A protein surface that combines strand backbone, nonpolar side chains and charged groups poses several chemical problems at once. A binder has to cover the greasy parts without crowding them, and it has to compensate polar groups for the water it displaces. Such a surface was the site on this target, a GH18 domain-containing protein from Oppiidae, and the binder was a minibinder of 68 residues.

Target sequence: MGVPFYGHTFKLQDKNKHGIGAPIAGEGKTPHGEGDNAWYSEMCDLVKNKGWAKEDPDQGHDPISYHDLTWVGYDDPYAAFDKSTWVKQNGYGGIIVWEITQDDFQPKCCSKSYPMLRAINHGLYGTGSGPETYGCEHK

Starting binder sequence: GPPEPELAQNDRGIYLFRLDENEYAYLIKDPDSPDSTPTPIITRDEAIATVKRLRMRVNPAFKHLGLQ

Backbone model:
């Protein structure tokens, strides 16, 4: 199973309509400039430090973040943990990550480095602690 | 900022990273894409043993960590 460390960005038609299925006007911009992909390290920084909204509408850990007309669907450490637990419980052959440099490795928004990798390790192998201890954008 | 450099690697595409003082991991990178296969997080002592067992070359910039 793959766990992307990036999300897709979209431009909303209406800044007040930002739920799942909201009307889209086009591609959004990423904080690093080019393309429609935002890195997890960018998203956690925007949420924690730049006032971006974050919602997880289905408790299935399908987070979205938005600000003004920009909307991003991505995985966070909770989603990565859930996917990894599901792989472990079903006896599948493991996780493939894409791409490690997009994790919060410095870190700049979490209190623990590599929170996405830590979440995957916790789900697959039971090592370390869960995402609630990483001090990322939710705190 | 730029990605943190790999601490060690070998000819089989295995790369070692440091998460914290006593938390290390290595990844098996696909040479034809950016995807990687993660391994369990290990202690520093286990990382030292892993460097020897997997015949990894430690990046000279990180020799102060004592992994060889």
């Amino acid at each position: 199973m793959g766990v992307p460390f990036y999300g897709h960005t979209f431009k909303l038609q209406d800044k007040n309509k930002h739920g799942i299925g909201a009307p889209i006007a086009g591609e959004g911009k990423t904080p690093h400039g080019e393309g429609d992909n935002a890195w997890y390290s960018e998203m956690c920084d925007l949420v924690k430090n730049k006032g971006w909204a974050k919602e997880d509408p289905d408790q299935g850990h399908d987070p979205i973040s938005y600000h003004d007309l920009t909307w991003v669907g991505y995985d966070d450490p909770y989603a990565a943990f859930d996917k990894s637990t599901w792989v472990k419980q079903n006896g599948y052959g493991g996780i493939i990550v894409w791409e490690i440099t997009q994790d919060d490795f410095q870190p700049k928004c979490c209190s623990k480095s590599y929170p996405m990798l830590r979440a995957i390790n916790h789900g697959l192998y039971g090592t370390g602690s869960g995402p609630e201890t990483y001090g990322c954008e939710h705190k | 900022g730029p990605p943190e450099p790999e601490l060690a690697q070998n000819d089989r595409g295995i790369y070692l990273f440091r998460l914290d003082e006593n938390e290390y991991a290595y990844l098996i990178k696909d040479p034809d894409s950016p995807d990687s296969t993660p391994t369990p997080i290990i202690t520093r002592d286990e990382a030292i043993a892993t460097v020897k067992r997997l015949r990894m070359r430690v990046n000279p910039a990180f020799k102060h960590l004592g992994l060889q």

All structures and outcomes described here were computed, and none was confirmed by experiment.

In the starting model, binder residues P34, D35, S36 and P38 ran alongside target residues I96 to E99, while T39, P40 and I41 met the target helix bearing R118, N121 and Y125. The binder's L19 and E23 also reached target R118, and its L27 rested against target I100. Each variant was compared with the parent, meaning the best design up to that point.

Carrying P34H and P40Y, the binder was predicted to attach less firmly. In the parent, P34 lay against target W98 and E99, and P40 against target Y125. The variant could not be placed reliably on the target. Both substitutions traded a compact, rigid proline for a larger aromatic residue, but their effects could not be separated, and neither was kept.

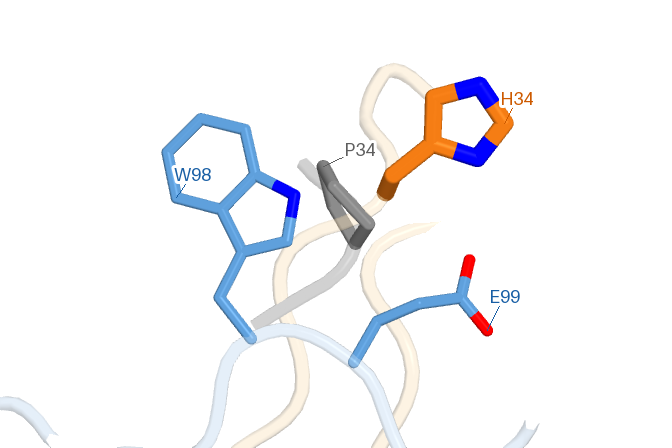
P34H beside target W98 and E99, with the old side chain in gray, the new one in orange and target residues in blue. Each close-up shows one of several predicted models, with close polar atoms joined by dashes; the description keeps to bonds found in a majority of the models.

When P3V was applied, modelled binding persisted essentially unchanged. The proline, in a loop near the binder's N terminus, only grazed target T101 and F105, and valine only grazed F105. So marginal a contact probably offered little to gain or lose, and the starting design remained the parent.

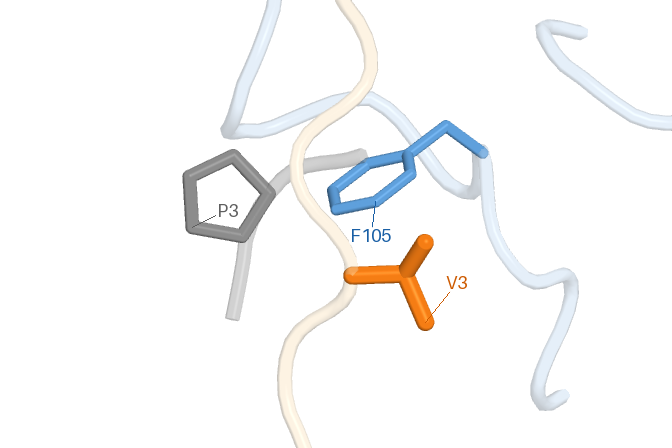
P3V near target F105, with the old binder laid onto the new pose.

With P3D and F17I installed, the design was predicted to be a superior binder. D3 stayed at the margin, brushing target F105 and Q106. In the binder's second strand, F17 had scarcely reached target Y114, whereas I17 packed against both I100 and Y114. The smaller, branched side chain plausibly fitted this nonpolar patch better, although neither substitution was tested alone. Both passed into the new parent.

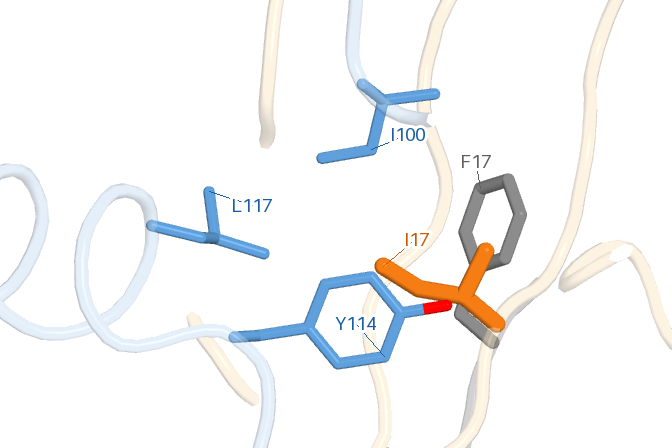
F17I with target I100, Y114 and L117.

Carrying L19G, the binder was expected to hold the target less firmly. L19, also in the second strand, had made a backbone hydrogen bond to target S113 and nestled against Y114, L117 and R118. Glycine kept no steady contact, and the binder adopted a different pose. Losing the side chain probably cost nonpolar packing and may also have loosened the strand. Leucine stayed.

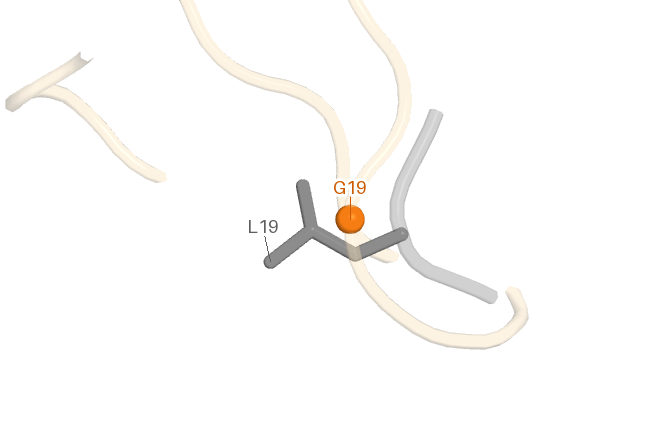
L19G, with the old binder laid onto the new pose and no target residue close enough to be drawn.

When D3K and D35P were applied, predicted binding stayed about the same. Despite the reversed charge, position 3 still only skimmed target F105. Loop residue D35 had touched target I96 and W98, and proline kept just W98, while the binder's E4 gained packing on target F105 and a hydrogen bond to Y114. Gains and losses may have cancelled, and the parent was retained.

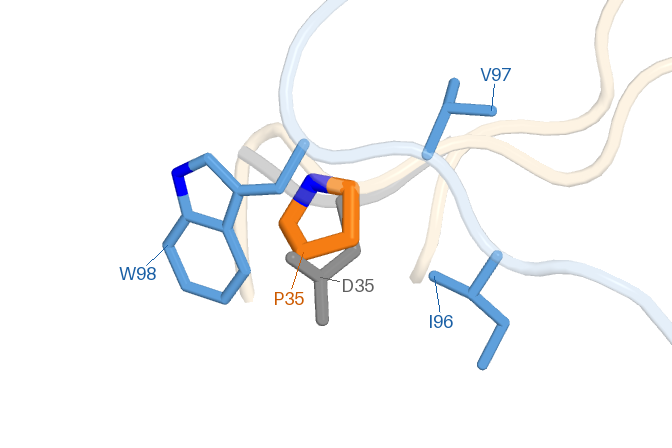
D35P beside target I96, V97 and W98.

With P38W installed, the design was a far inferior binder in the prediction. P38, in the fourth strand, had fitted against target V97 and L117, where a target strand and helix lay side by side. With tryptophan, no dependable bound arrangement emerged. The likely reason was that an indole could not fit the space occupied by a small proline ring, and the substitution was dropped.

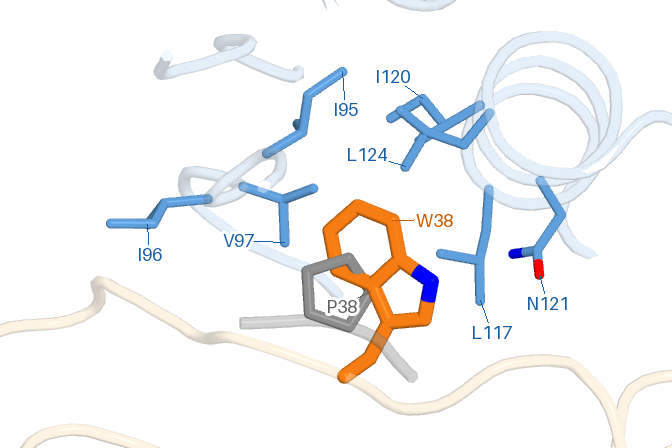
P38W among target residues including V97, L117 and N121.

Carrying E23R, the binder was computed to attach less firmly. E23, in the third strand, had formed a salt bridge with target R118. Arginine found no lasting partner, and the pose changed. The reversal presumably replaced an attraction with repulsion between two positive groups, so the parent kept its glutamate.

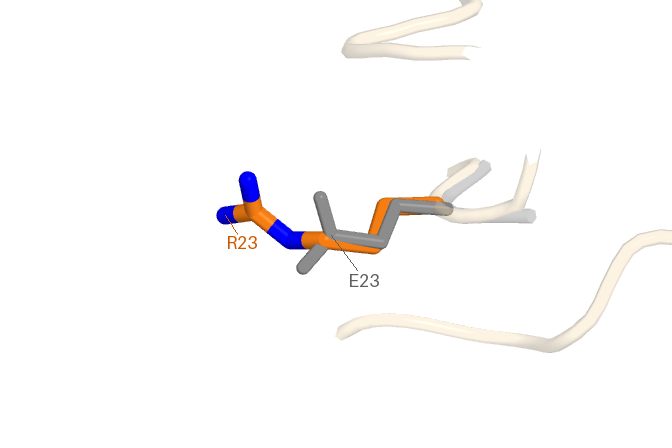
E23R, with the old binder laid onto the new pose and no target residue near enough to show.

When T39S was applied, the predicted interaction strengthened. In this parent, loop residue T39 made only glancing contact with target N121, whereas S39 formed a backbone hydrogen bond to it, as threonine had in the starting design. Because the bond involved backbone, the benefit was probably indirect: serine lacks threonine's methyl branch and may have let the loop settle more easily. S39 was carried forward.

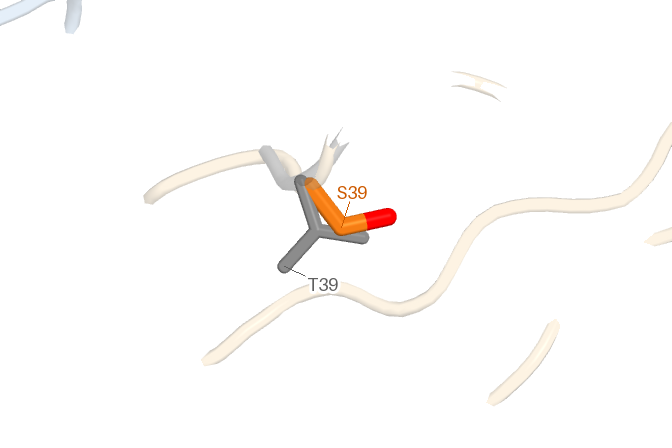
T39S, with no target residue close enough to be drawn.

With E6F installed, the design was modelled as a superior binder. The glutamate, in the N-terminal loop, had no steady contact, but phenylalanine lay against target I100 and T101. The binder's Y15 lost its own contact with I100, so the ring apparently covered this surface well enough to outweigh the loss. This variant became the parent.

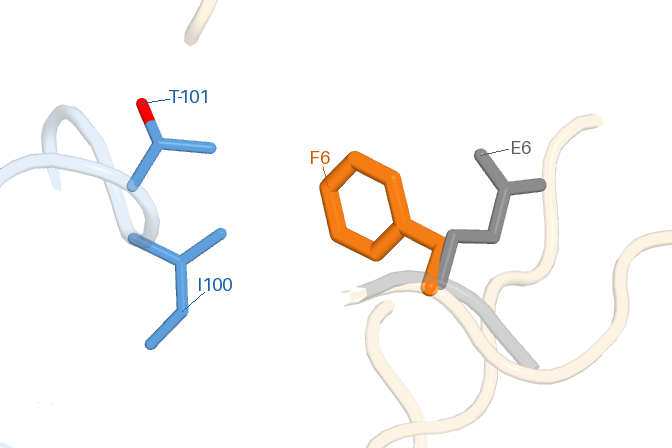
E6F beside target I100 and T101.

Carrying I17W, the binder was predicted to attach far less firmly. Tryptophan kept the isoleucine's contacts with target I100 and Y114 and added T101, but the binder's F6 lost both I100 and T101. The two aromatic side chains seemed to compete for one patch, illustrating how a residue can gain contacts at a neighbour's expense. I17 was retained.

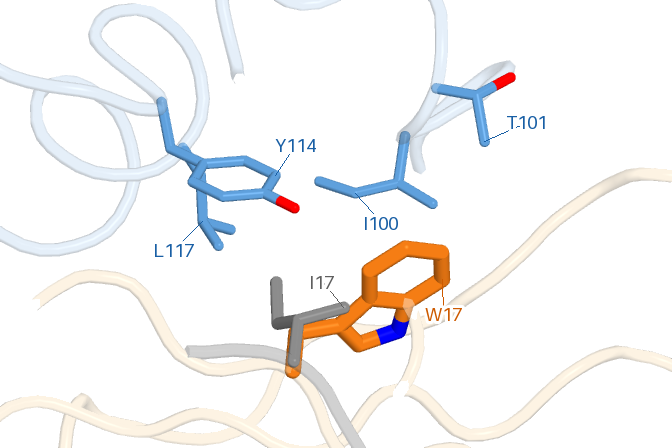
I17W with target I100, T101, Y114 and L117.

When S36K was applied, binding was expected to weaken. S36, in the fourth strand, had shared a backbone-to-backbone hydrogen bond with target V97, the kind that pairs strands. Lysine lost that bond and merely brushed target I95, and the binder's I41 came away from target R118. The long, charged side chain may have disturbed the alignment of the backbones, and it was not kept.

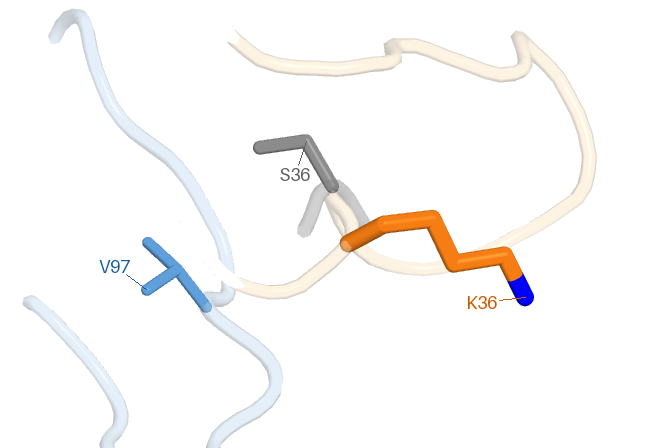
S36K beside target V97.

With I17Y and P34Y installed, the design was computed to be a far inferior binder. Y17 still met target I100 and Y114, but F6 again lost I100 and T101. Y34 only skimmed target V97 and W98, where proline had sat against W98 and E99. Elsewhere, L27 replaced L19 against target L117, L19 gained a backbone hydrogen bond to target R118, and K29 formed a salt bridge with target E99. These gains evidently did not compensate. Either tyrosine could have contributed, and both were dropped.

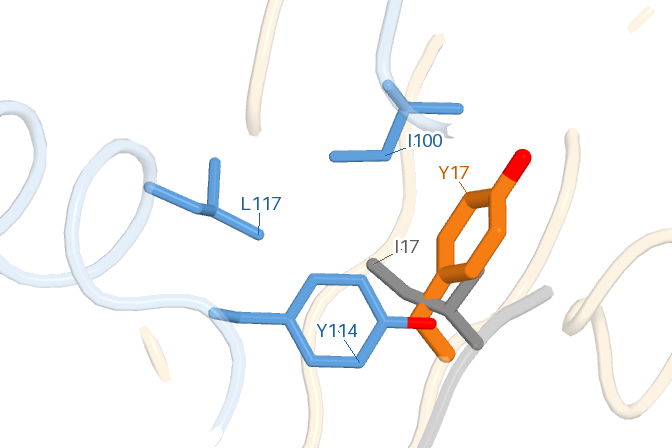
I17Y with target I100, Y114 and L117.

Carrying L27I and P40W, the binder was expected to attach far less firmly. In the parent, L27 in the third strand touched target I100, and P40 touched target Y125. The variant had no trustworthy pose to inspect. Tryptophan was the more drastic change in size, but moving the branch point at position 27 could also have mattered. The parent stood.

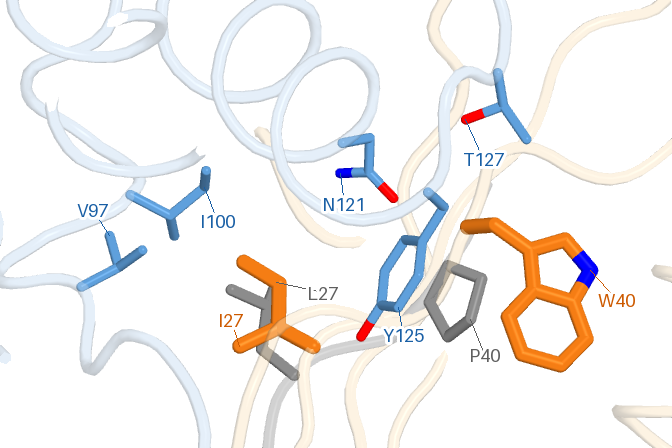
P40W and L27I with target residues including I100, N121 and Y125.

When I17L was applied, modelled binding weakened. Leucine reached the same target residues, I100 and Y114, yet F6 lost target T101 and I41 lost target R118. Since leucine and isoleucine are isomers, the result pointed to shape as well as size at this position. Isoleucine, whose branch next to the backbone generally suits strands, stayed.

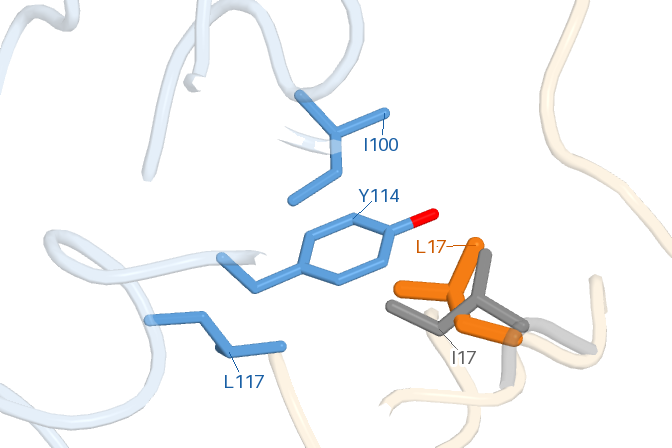
I17L with target I100, Y114 and L117.

With I41H installed, the design was predicted to be an inferior binder. This loop position kept its packing and backbone hydrogen bond with target N121, but exchanged R118 for L117. Although L19 gained a backbone hydrogen bond to target R118, it lost L117, while I17 lost target I100 and S39 lost its bond to target N121. The flat, more polar ring appeared to unsettle contacts well beyond its own, and it was not adopted.

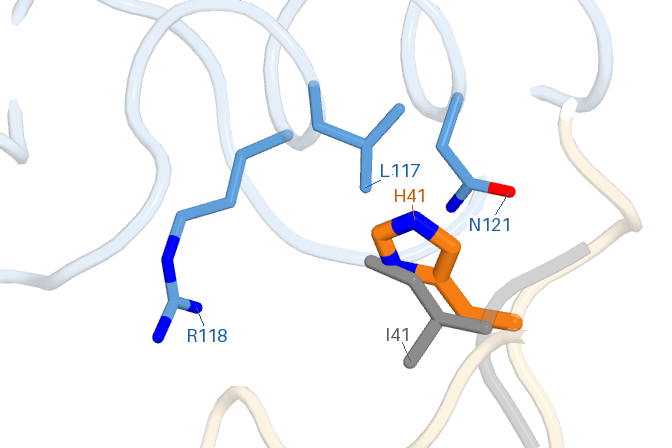
I41H beside target L117, R118 and N121.

Carrying P40Y alone, the binder was computed to hold on far less firmly. Proline had rested against target Y125, whereas tyrosine made no stable contact, and neighbouring S39 lost its hydrogen bond to target N121. A bulky ring here probably distorted the loop. That would fit both earlier paired variants with an aromatic residue at position 40, without showing that their other substitutions were harmless. P40 remained.

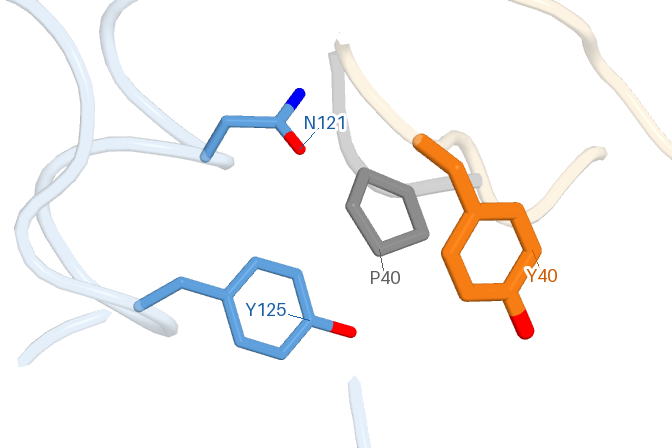
P40Y near target N121 and Y125.

When P40E and R55G were applied, predicted affinity was about unchanged. Glutamate lay against target Y125 as proline had, perhaps through its methylene groups, and binder loop position 55 had no steady contact before or after. Proline therefore seemed replaceable, at least in this pairing, by a side chain that preserved the contact. The parent was kept.

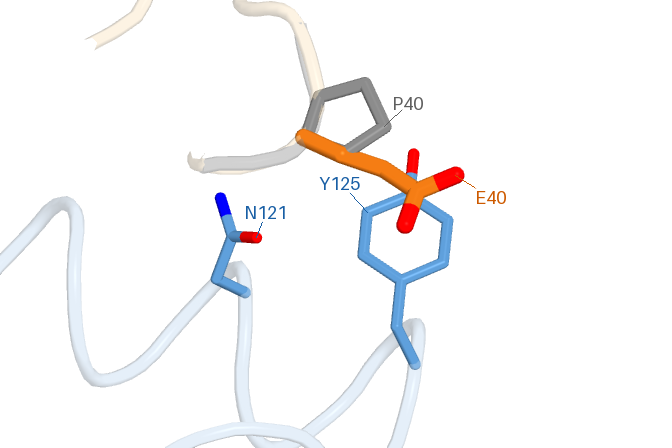
P40E near target N121 and Y125.

With L27M and S36A installed, the design was modelled as an inferior binder. M27 still touched target I100, A36 preserved the backbone pairing with target V97, and the binder's Y15 even regained I100. The contacts did not explain the decline, and neither substitution was carried forward.

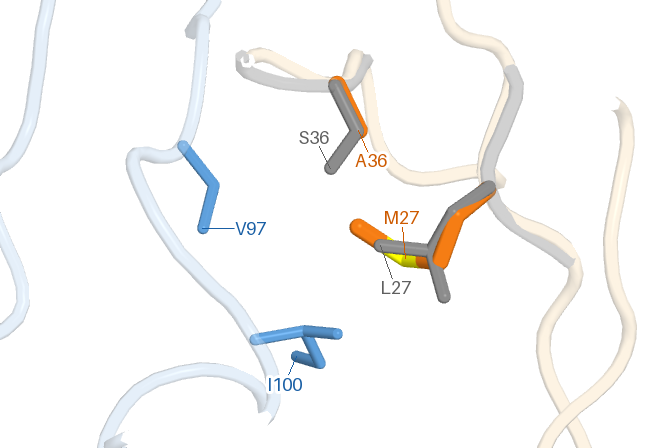
S36A and L27M with target V97 and I100.

Carrying P5S and I17Y, the binder was predicted to attach far less firmly. Loop residue P5 had packed against target T101 and F105, while serine only grazed F105 and Y114. Y17 kept target I100 and Y114, and L19 gained a backbone hydrogen bond to target R118, but I41 lost R118 and F6 lost target I100 and T101. F6 had thus been dislodged whenever tryptophan or tyrosine replaced I17, which suggested crowding, though P5S may have added to the damage. The parent was unchanged.

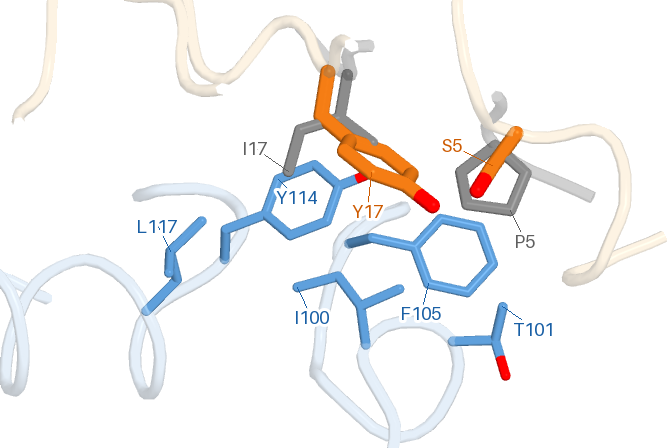
I17Y and P5S with target I100, T101, F105, Y114 and L117.

The best design overall carried P3D, E6F, F17I and T39S. It was predicted to bind far better than the starting design, and its interface was modelled with confidence.

Final binder sequence: GPDEPFLAQNDRGIYLIRLDENEYAYLIKDPDSPDSTPSPIITRDEAIATVKRLRMRVNPAFKHLGLQ

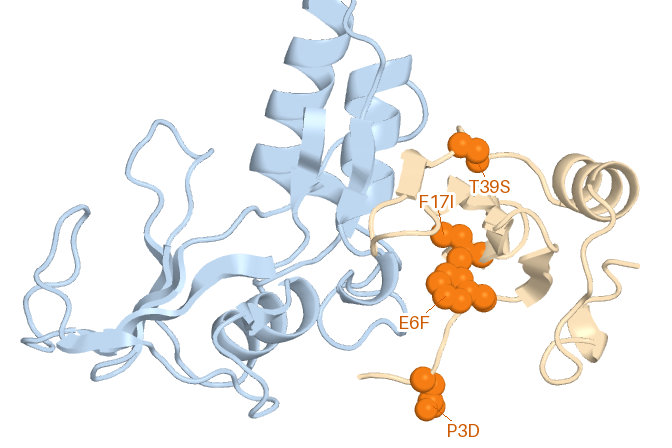
The whole final complex, with the target in pale blue, the binder in pale orange and the side chains that differ from the start as orange spheres.

Taken together, the predictions favored closely fitted nonpolar cover for the target surface around I100, T101, Y114 and L117. On the binder, that meant phenylalanine at position 6, isoleucine at 17 and leucine at 19, with P5 and L27 alongside. Along the target strand, they favored a small residue at 36 that kept the backbone bond to V97, and a compact proline at 38. Against the target helix, they favored an acidic residue at 23 for R118, serine at 39 and isoleucine at 41 for N121, and a modest side chain at 40 that could lie against Y125.

Binder positions 3, 35 and 55 appeared tolerant of the substitutions tried. The predictions disfavored large aromatic residues at 17, 38 and 40, a positive charge at 23, lysine at 36, histidine at 41 and removal of the side chain at 19. Even leucine at 17 fell short. An added aromatic ring improved predicted binding only at position 6, where the earlier side chain had made no steady contact with the target.